# Mutating a nanobody against rat cystatin-12

The target is cystatin-12 from the rat, Rattus norvegicus, and the binder is a nanobody.

Target sequence: KFIEIDKNEEEFAMSMEHVLFHFNENQNDDFAYKFLRVRRSLRKKYTQKYLVDLEMGRTLCGKYDEDIDNCPLQEGPGEKKVRCTYIVETRVWVTEFTILNSTCVQT

Starting nanobody: QLQLVESGGGLVQAGGSLRLSCTASGSRGSMGWFRQGPGKEREFVAYILRYLPETYYADSVKGRFTISRDNAKNTLYLQMNSLKSEDTAVYYCAALTRSGNTAYNVWGKGTRVTVSS

Co-folded model of the target and the binder:
Amino acid sequence: KFIEIDKNEEEFAMSMEHVLFHFNENQNDDFAYKFLRVRRSLRKKYTQKYLVDLEMGRTLCGKYDEDIDNCPLQEGPGEKKVRCTYIVETRVWVTEFTILNSTCVQT
Amino acid sequence: QLQLVESGGGLVQAGGSLRLSCTASGSRGSMGWFRQGPGKEREFVAYILRYLPETYYADSVKGRFTISRDNAKNTLYLQMNSLKSEDTAVYYCAALTRSGNTAYNVWGKGTRVTVSS
């Protein structure tokens, strides 16, 4: 059973960072996607499993650029946004993160 | 393959400053610094995220150490100010890499920092 948690909690922020890493490494678009907003921030009760529900937007930077956070978003014809829900098992103390489930839709 | 090369370690007087560098080659996520003092386990020092604007510091170094990166040079830095003898350690660069659905750290060989009184 998933319960709502503070999106600013370190474990959730690290889970969200890993989701962004995983998404950008696995998608076929040559442009990098960056974080737009959190929709839901949940944790499965009595576990280290996090539900990360977030929106990401396509940037002008390539997906191998180092500073994705500061890349401007594509607007107008190049605009592309996705909403993804990820289940991530997060072991912050050993900096290990495993994607257990993911679903993305273009929005 | 991800490779990490640290540099900048050395001998420094207490109260002094030192800047460590880590050059990365290959795809990676977040990066950070860990250290291992004599007879101690490896401990977290600082971490910088790639996709989000957050940095994290161990309580023992907050206000004295600053982590940063230079995207053009693929280089991670640790600026260490107001050094204390307890900061003496081998400092390791770490970077998150992934295999399948799991992300984990790859480690550099380390650079030695000695702080004398």
């Amino acid at each position: 059973k998933f319960i709502e948690i503070d999106k600013n909690e370190e474990e959730f922020a690290m889970s969200m960072e890993h989701v962004l890493f995983h998404f950008n490494e696995n998608q076929n678009d040559d442009f990098a996607y960056k974080f737009l907003r959190v929709r839901r921030s949940l944790r499965k009760k009595y576990t280290q499993k996090y539900l990360v529900d977030l929106e990401m937007g396509r940037t002008l930077c390539g997906k191998y650029d180092e500073d994705i956070d500061n890349c401007p978003l594509q607007e107008g014809p190049g605009e592309k946004k996705v909403r993804c829900t990820y289940i991530v098992e997060t072991r912050v103390w050993v900096t290990e993160f495993t994607i257990l489930n993911s679903t993305c839709v273009q929005t | 393959q991800l490779q990490l090369v640290e540099s900048g370690g050395g001998l420094v007087q207490a109260g002094g400053s030192l800047r460590l560098s880590c050059t990365a080659s290959g795809s990676r996520g977040s990066m950070g610094w860990f250290r291992q003092g004599p007879g101690k386990e490896r401990e977290f020092v600082a971490y910088i995220l790639r996709y989000l604007p957050e940095t994290y510091y161990a309580d023992s170094v907050k206000g004295r150490f600053t982590i940063s990166r230079d995207n053009a040079k693929n280089t991670l830095y640790l600026q260490m100010n107001s050094l204390k003898s307890e900061d003496t350690a081998v400092y390791y660069c770490a970077a998150l890499t992934r295999s399948g659905n799991t992300a984990y750290n790859v480690w550099g060989k380390g650079t030695r920092v000695t702080v004398s009184s």

The target's site comprises a helix spanning Glu10 to Asn26, strand residues including Thr95 to Ile99, and an acidic loop from Lys63 to Asp69. Numbering runs sequentially along each chain, without an antibody scheme.

Every structure and binding outcome here is predicted rather than measured. Each design is built on and compared with the reference, the best nanobody so far.

## Design 1: T102L/A103N

Binder Thr102 touches target Glu96 and hydrogen-bonds to Thr98; binder Ala103 rests on target His18 and Phe97. The pair is predicted to be harmless but no improvement, so the reference stays. Leucine loses the Thr98 bond while asparagine bonds to His18, perhaps an even trade.

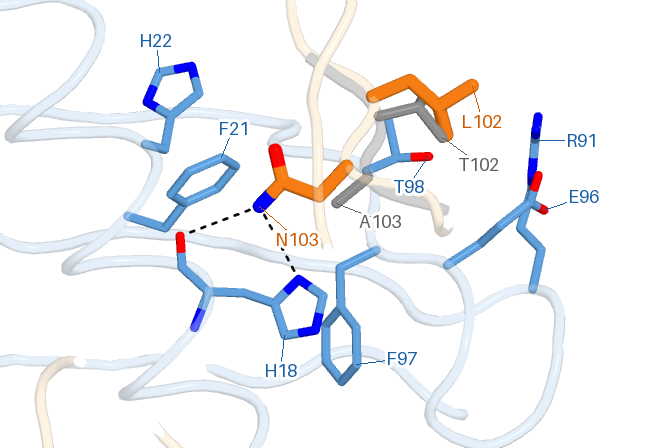
T102L/A103N near target His18, Phe97 and Thr98, with old side chains gray, new ones orange and target residues blue. Only one of the repeated predictions is pictured each time, with dashes for its possible hydrogen bonds; only those that persist from model to model count as bonds in the text.

## Design 2: R28T/A103S/Y104R

Binder Arg28 forms a salt bridge with target Glu66, Ala103 rests on target His18 and Phe97, and Tyr104 grazes target Thr95 and Glu96. The calculation slightly favors this design, which becomes the reference. Ser103 hydrogen-bonds to target His18 and Arg104 pairs with target Glu96, plausibly outweighing the lost Glu66 bridge.

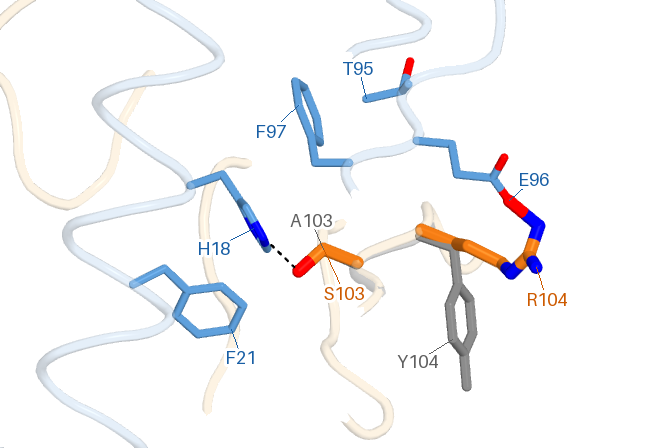
A103S/Y104R beside target His18, Glu96 and Phe97.

## Design 3: G29H/S30R/R104Y

Binder Gly29 brushes target Phe21, Ser30 hydrogen-bonds to target Glu17, and Arg104 bridges to target Glu96. These mutations are strongly disfavored by the calculation and discarded. The nanobody cannot be placed reliably, so contacts offer no explanation.

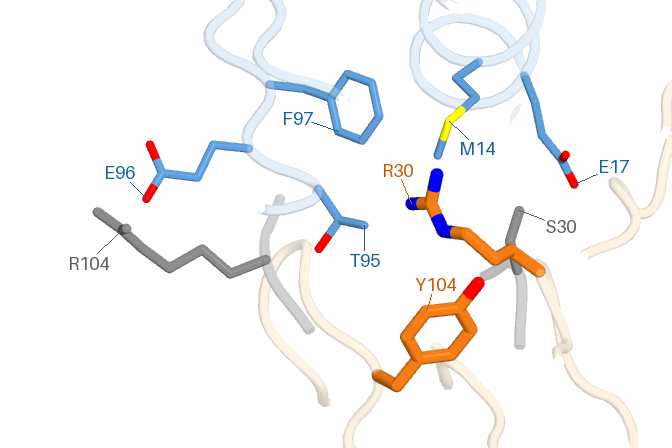
S30R/R104Y with target Met14, Glu17 and Glu96.

## Design 4: L49H/G100L

Binder Leu49 lies against target Glu17, and Gly100 just reaches target His22. The pair is predicted to be very harmful, and the reference stands. Both new residues hydrogen-bond to those partners, but binder Ser30 and Leu52 lose their bonds to Glu17. Histidine may disturb this close fit, though its effect is not isolated.

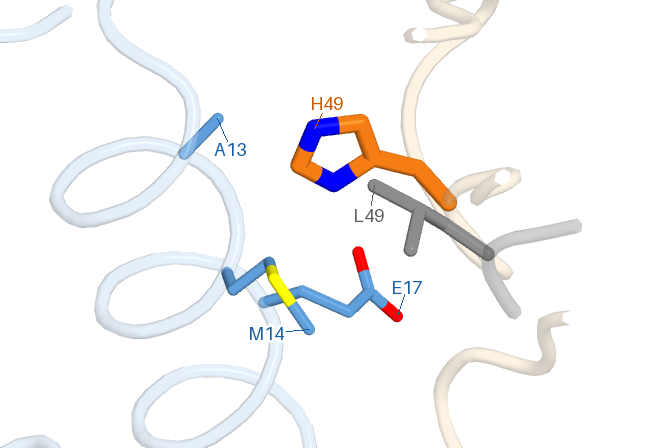
L49H beside target Ala13, Met14 and Glu17.

## Design 5: L49R/Y51F/L52N

Binder Leu49, Tyr51 and Leu52 surround target Glu17. The tyrosine also covers target Leu20, Phe21, Asn24 and Ile68, while Leu52 meets target Met16, Leu20 and Phe35. The calculation heavily disfavors the set, which is dropped. The nanobody adopts another pose, with Arg49 forming salt bridges to target Glu9 and Glu11 and the other two residues largely disengaged. Replacing both leucines with polar residues probably undermines the original packing.

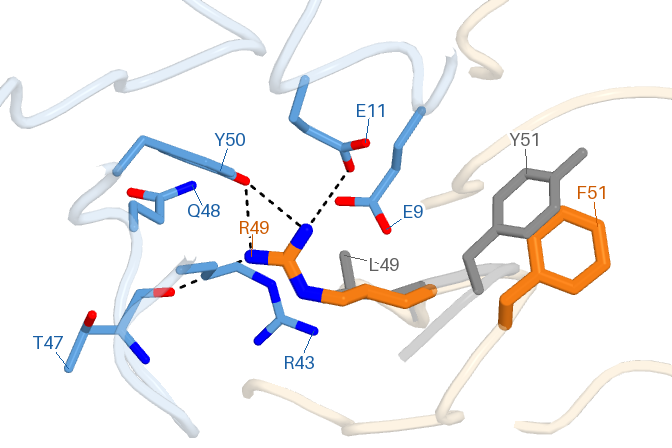
L49R/Y51F near target Glu9, Glu11 and Arg43, with the old binder laid onto the new pose.

## Design 6: L96N/N105L

Binder Leu96 contacts target Phe97, and Asn105 hydrogen-bonds to target Thr95. Predicted to be slightly helpful, the swap is carried forward. Leu105 leans on Thr95 without that bond, and Asn96 only skims the target. The contacts do not explain the gain.

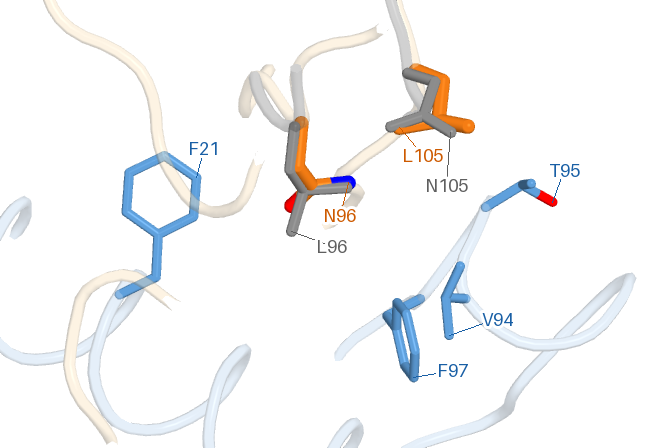
L96N/N105L near target Phe21, Thr95 and Phe97.

## Design 7: R98V/R104Y

Binder Arg98 lies along target Phe21 and His22 and bonds to Asn26; binder Arg104 pairs with target Glu96. The calculation is indifferent, leaving the reference unchanged. Val98 contacts target Phe21 and Glu25, while tyrosine gives up the salt bridge, suggesting that neither arginine is essential.

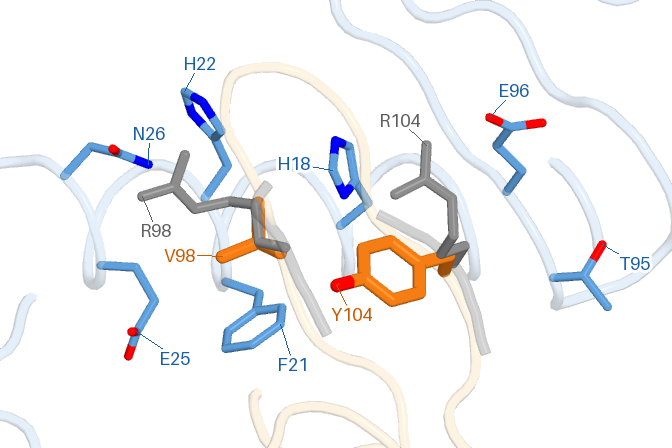
R98V/R104Y with target Phe21, Asn26 and Glu96.

## Design 8: G29I/Y51Q

Binder Gly29 grazes target Phe21, and Tyr51 nestles between the target's helix and Ile68. A large predicted penalty rules this design out. Ile29 gains contact with target Glu17 and Phe21, but Gln51 retains only the backbone bond to Glu17. Losing the ring's broad packing is a likely cause, although replacing the glycine may contribute.

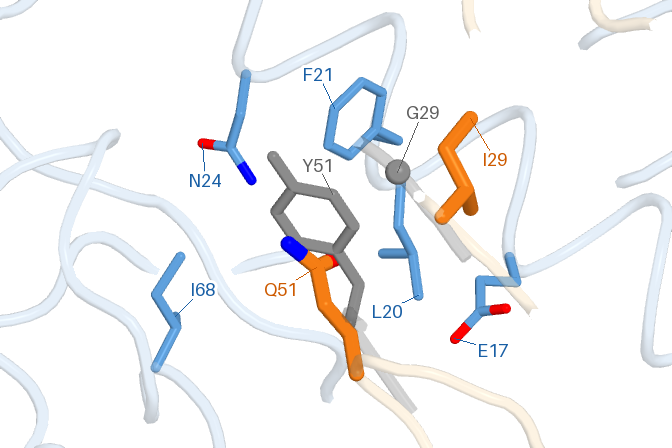
G29I/Y51Q among target Glu17, Leu20, Phe21 and Ile68.

## Design 9: R98L/N101D

Binder Arg98 contacts target Phe21, His22 and Asn26; binder Asn101 bonds to target His22 and pairs backbones with Ile99. This design is slightly favored by the calculation and takes over as reference. Asp101 preserves those bonds, while Leu98 covers target Phe21, His22 and Glu25. Leucine may suit the aromatic patch, and aspartate may partner histidine better.

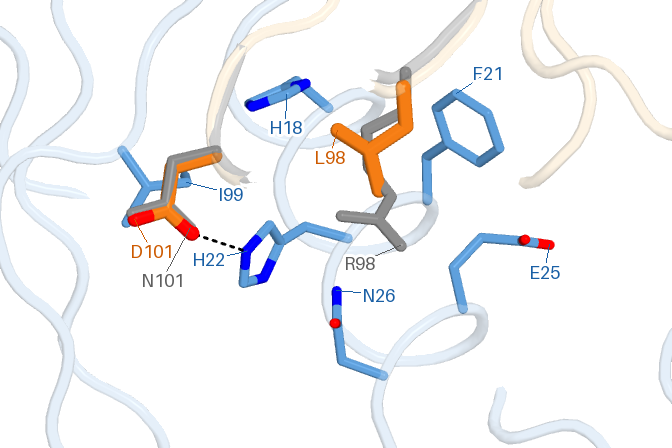
R98L/N101D beside target Phe21, His22 and Ile99.

## Design 10: S30G/E54I

Binder Ser30 now only brushes target Glu17, and Glu54 has no consistent partner. The mutations are predicted to help slightly, and both are kept. Gly30 and Ile54 scarcely reach the target, but binder Tyr47 gains contact with target Thr95, and Pro53 with target Asp69. Removing a negative charge near an acidic surface may contribute.

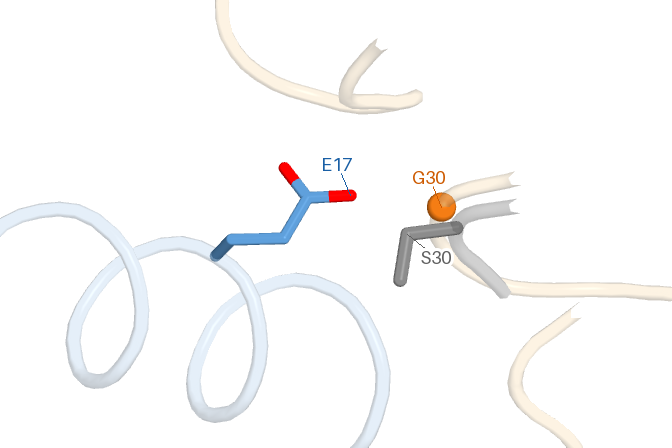
S30G next to target Glu17.

## Design 11: T28I/Y51L

Binder Thr28 skims target Phe21, while Tyr51 spans target Glu17, Leu20, Phe21, Asn24 and Ile68. The calculation strongly disfavors the pair, so the reference holds. Ile28 remains peripheral, and Leu51 keeps most of the tyrosine's partners but misses Asn24. Leucine may fill this space less well than a longer, flat side chain.

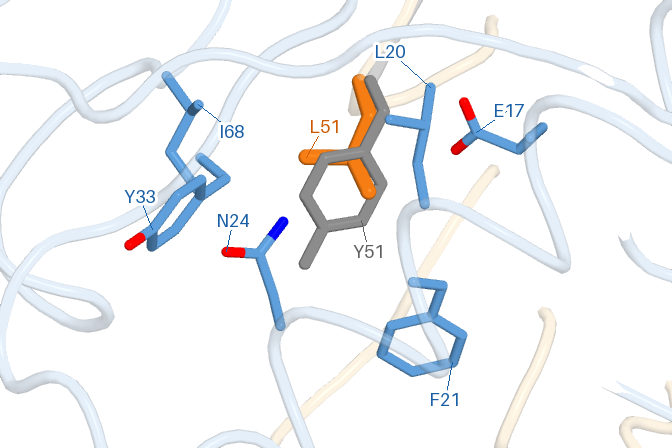
Y51L among target Leu20, Phe21, Asn24 and Ile68.

## Design 12: D101Y/L105N

Binder Asp101 bonds to target His18, His22 and Ile99; binder Leu105 touches target Thr95. The predicted effect is neutral, and neither mutation is retained. Tyr101 keeps the backbone pairing with Ile99 and rests against His22, while Asn105 bonds to Thr95, possibly offsetting the lost histidine bonds.

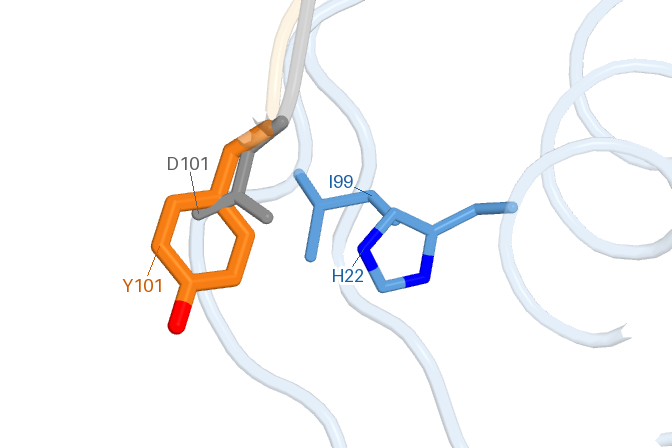
D101Y beside target His22 and Ile99.

## Design 13: Y56M/T102L

Binder Tyr56 covers target Glu10 and Met14; binder Thr102 touches target Glu96 and bonds to Thr98. This combination is predicted to be very harmful and is set aside. Met56 keeps the same partners, but Leu102 makes only faint contact, and binder residues 50 to 52 lose some interactions. Because T102L is tolerated in design 1, suspicion falls on losing the tyrosine, though the backgrounds differ.

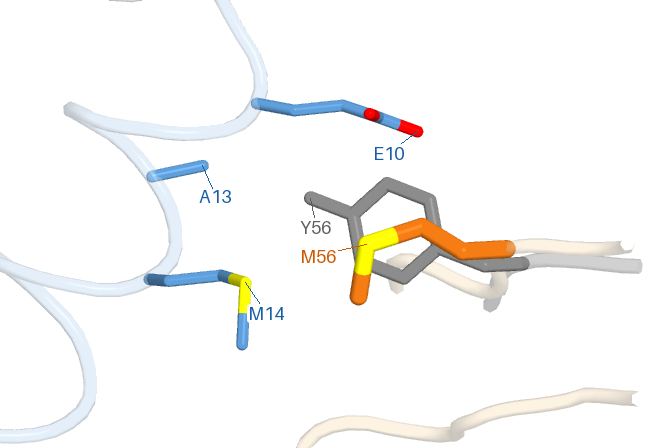
Y56M near target Glu10, Ala13 and Met14.

## Design 14: G30K/P53N

Binder Gly30 grazes target Glu17, and Pro53 sits against target Asp69. The calculation disfavors the pair, and the reference remains. Lys30 reaches target Met14 and Asn53 still meets Asp69, but some contacts with target Thr95 and Glu96 disappear. Added bulk or the loss of proline's rigidity may shift the binder.

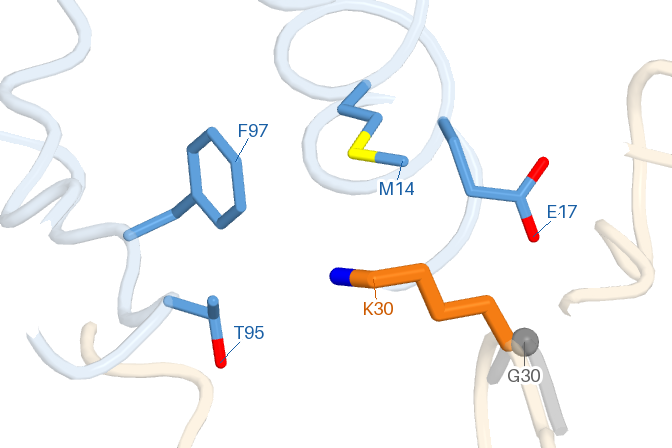
G30K with target Met14, Glu17 and Thr95.

## Design 15: T28I/L52I

Binder Thr28 brushes target Phe21, and Leu52 contacts target Met16, Glu17, Leu20 and Phe35. Predicted to be harmless but no better, these mutations are not adopted. Ile52 loses Phe35 yet keeps the helix contacts, which apparently suffice. Ile28 again does little, pointing to Y51L as the likely problem in design 11.

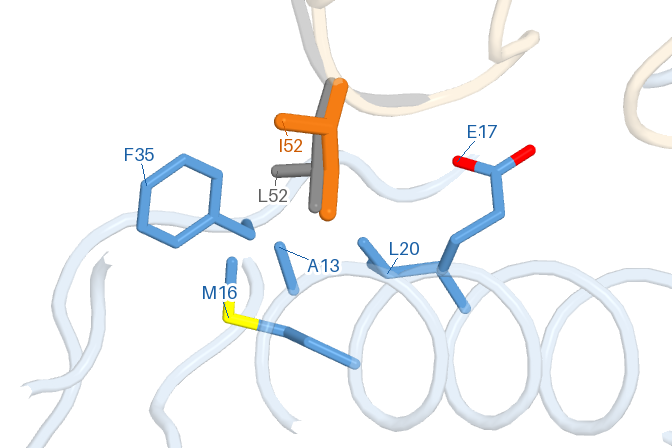
L52I among target Met16, Glu17, Leu20 and Phe35.

## Design 16: N96L/L105N

Binder Asn96 now hydrogen-bonds to the backbone of target Thr95, a residue that binder Leu105 also touches. This reversal of design 6 is predicted to be harmful and is discarded. Leu96 meets target Phe21 and Phe97, and Asn105 bonds to Thr95. However, binder Ser27 and Leu52 lose bonds to target Glu25 and Glu17, respectively, perhaps outweighing the local gains.

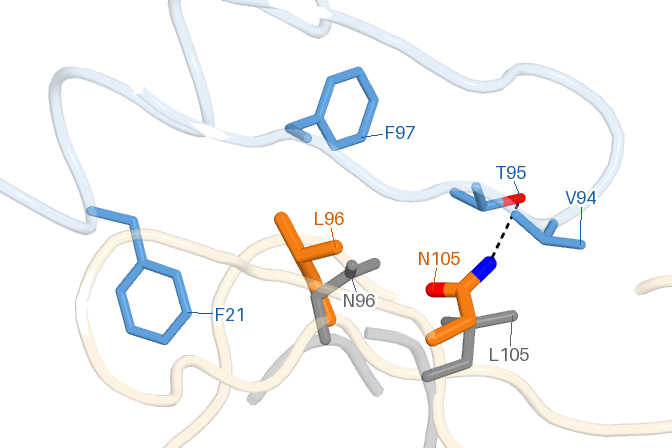
N96L/L105N near target Phe21, Thr95 and Phe97.

## What the target wants

The best nanobody is design 10, carrying R28T/S30G/E54I/L96N/R98L/N101D/A103S/Y104R/N105L. Its slight gains add up to a large predicted improvement over the start, with a confidently modelled interface.

Final sequence: QLQLVESGGGLVQAGGSLRLSCTASGSTGGMGWFRQGPGKEREFVAYILRYLPITYYADSVKGRFTISRDNAKNTLYLQMNSLKSEDTAVYYCAANTLSGDTSRLVWGKGTRVTVSS

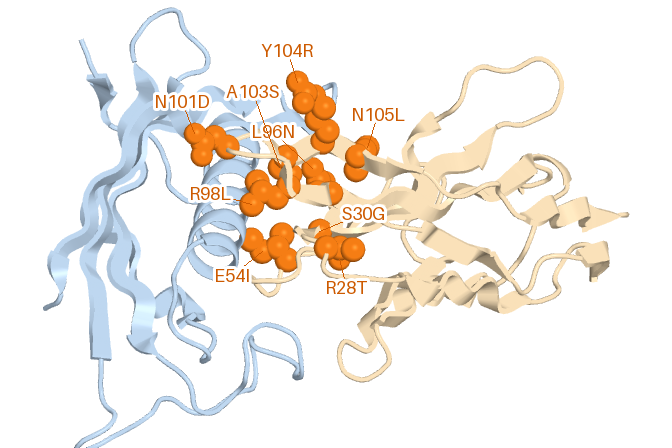
The final complex, with the target pale blue, the binder pale orange and mutated side chains as orange spheres.

The predictions favor preserving the binder's grip on the helix around target Glu17: leucine at 49, tyrosine at 51, leucine or isoleucine at 52, and probably tyrosine at 56. Along the target's strand, binder positions 101 and 103 pair backbones with Ile99 and Phe97 and accept several side chains.

The favored refinements, all made in combinations, put binder Leu98 on target Phe21, Asp101 and Ser103 by the target's histidines, Asn96 and Leu105 at target Thr95, and Arg104 opposite target Glu96.

The predictions argue against polar replacements at binder position 49, losing the ring at 51, and bulky residues at 29 or 30, although none is tested alone. They also suggest that a new hydrogen bond or salt bridge is worth little if it unsettles the existing fit on the helix.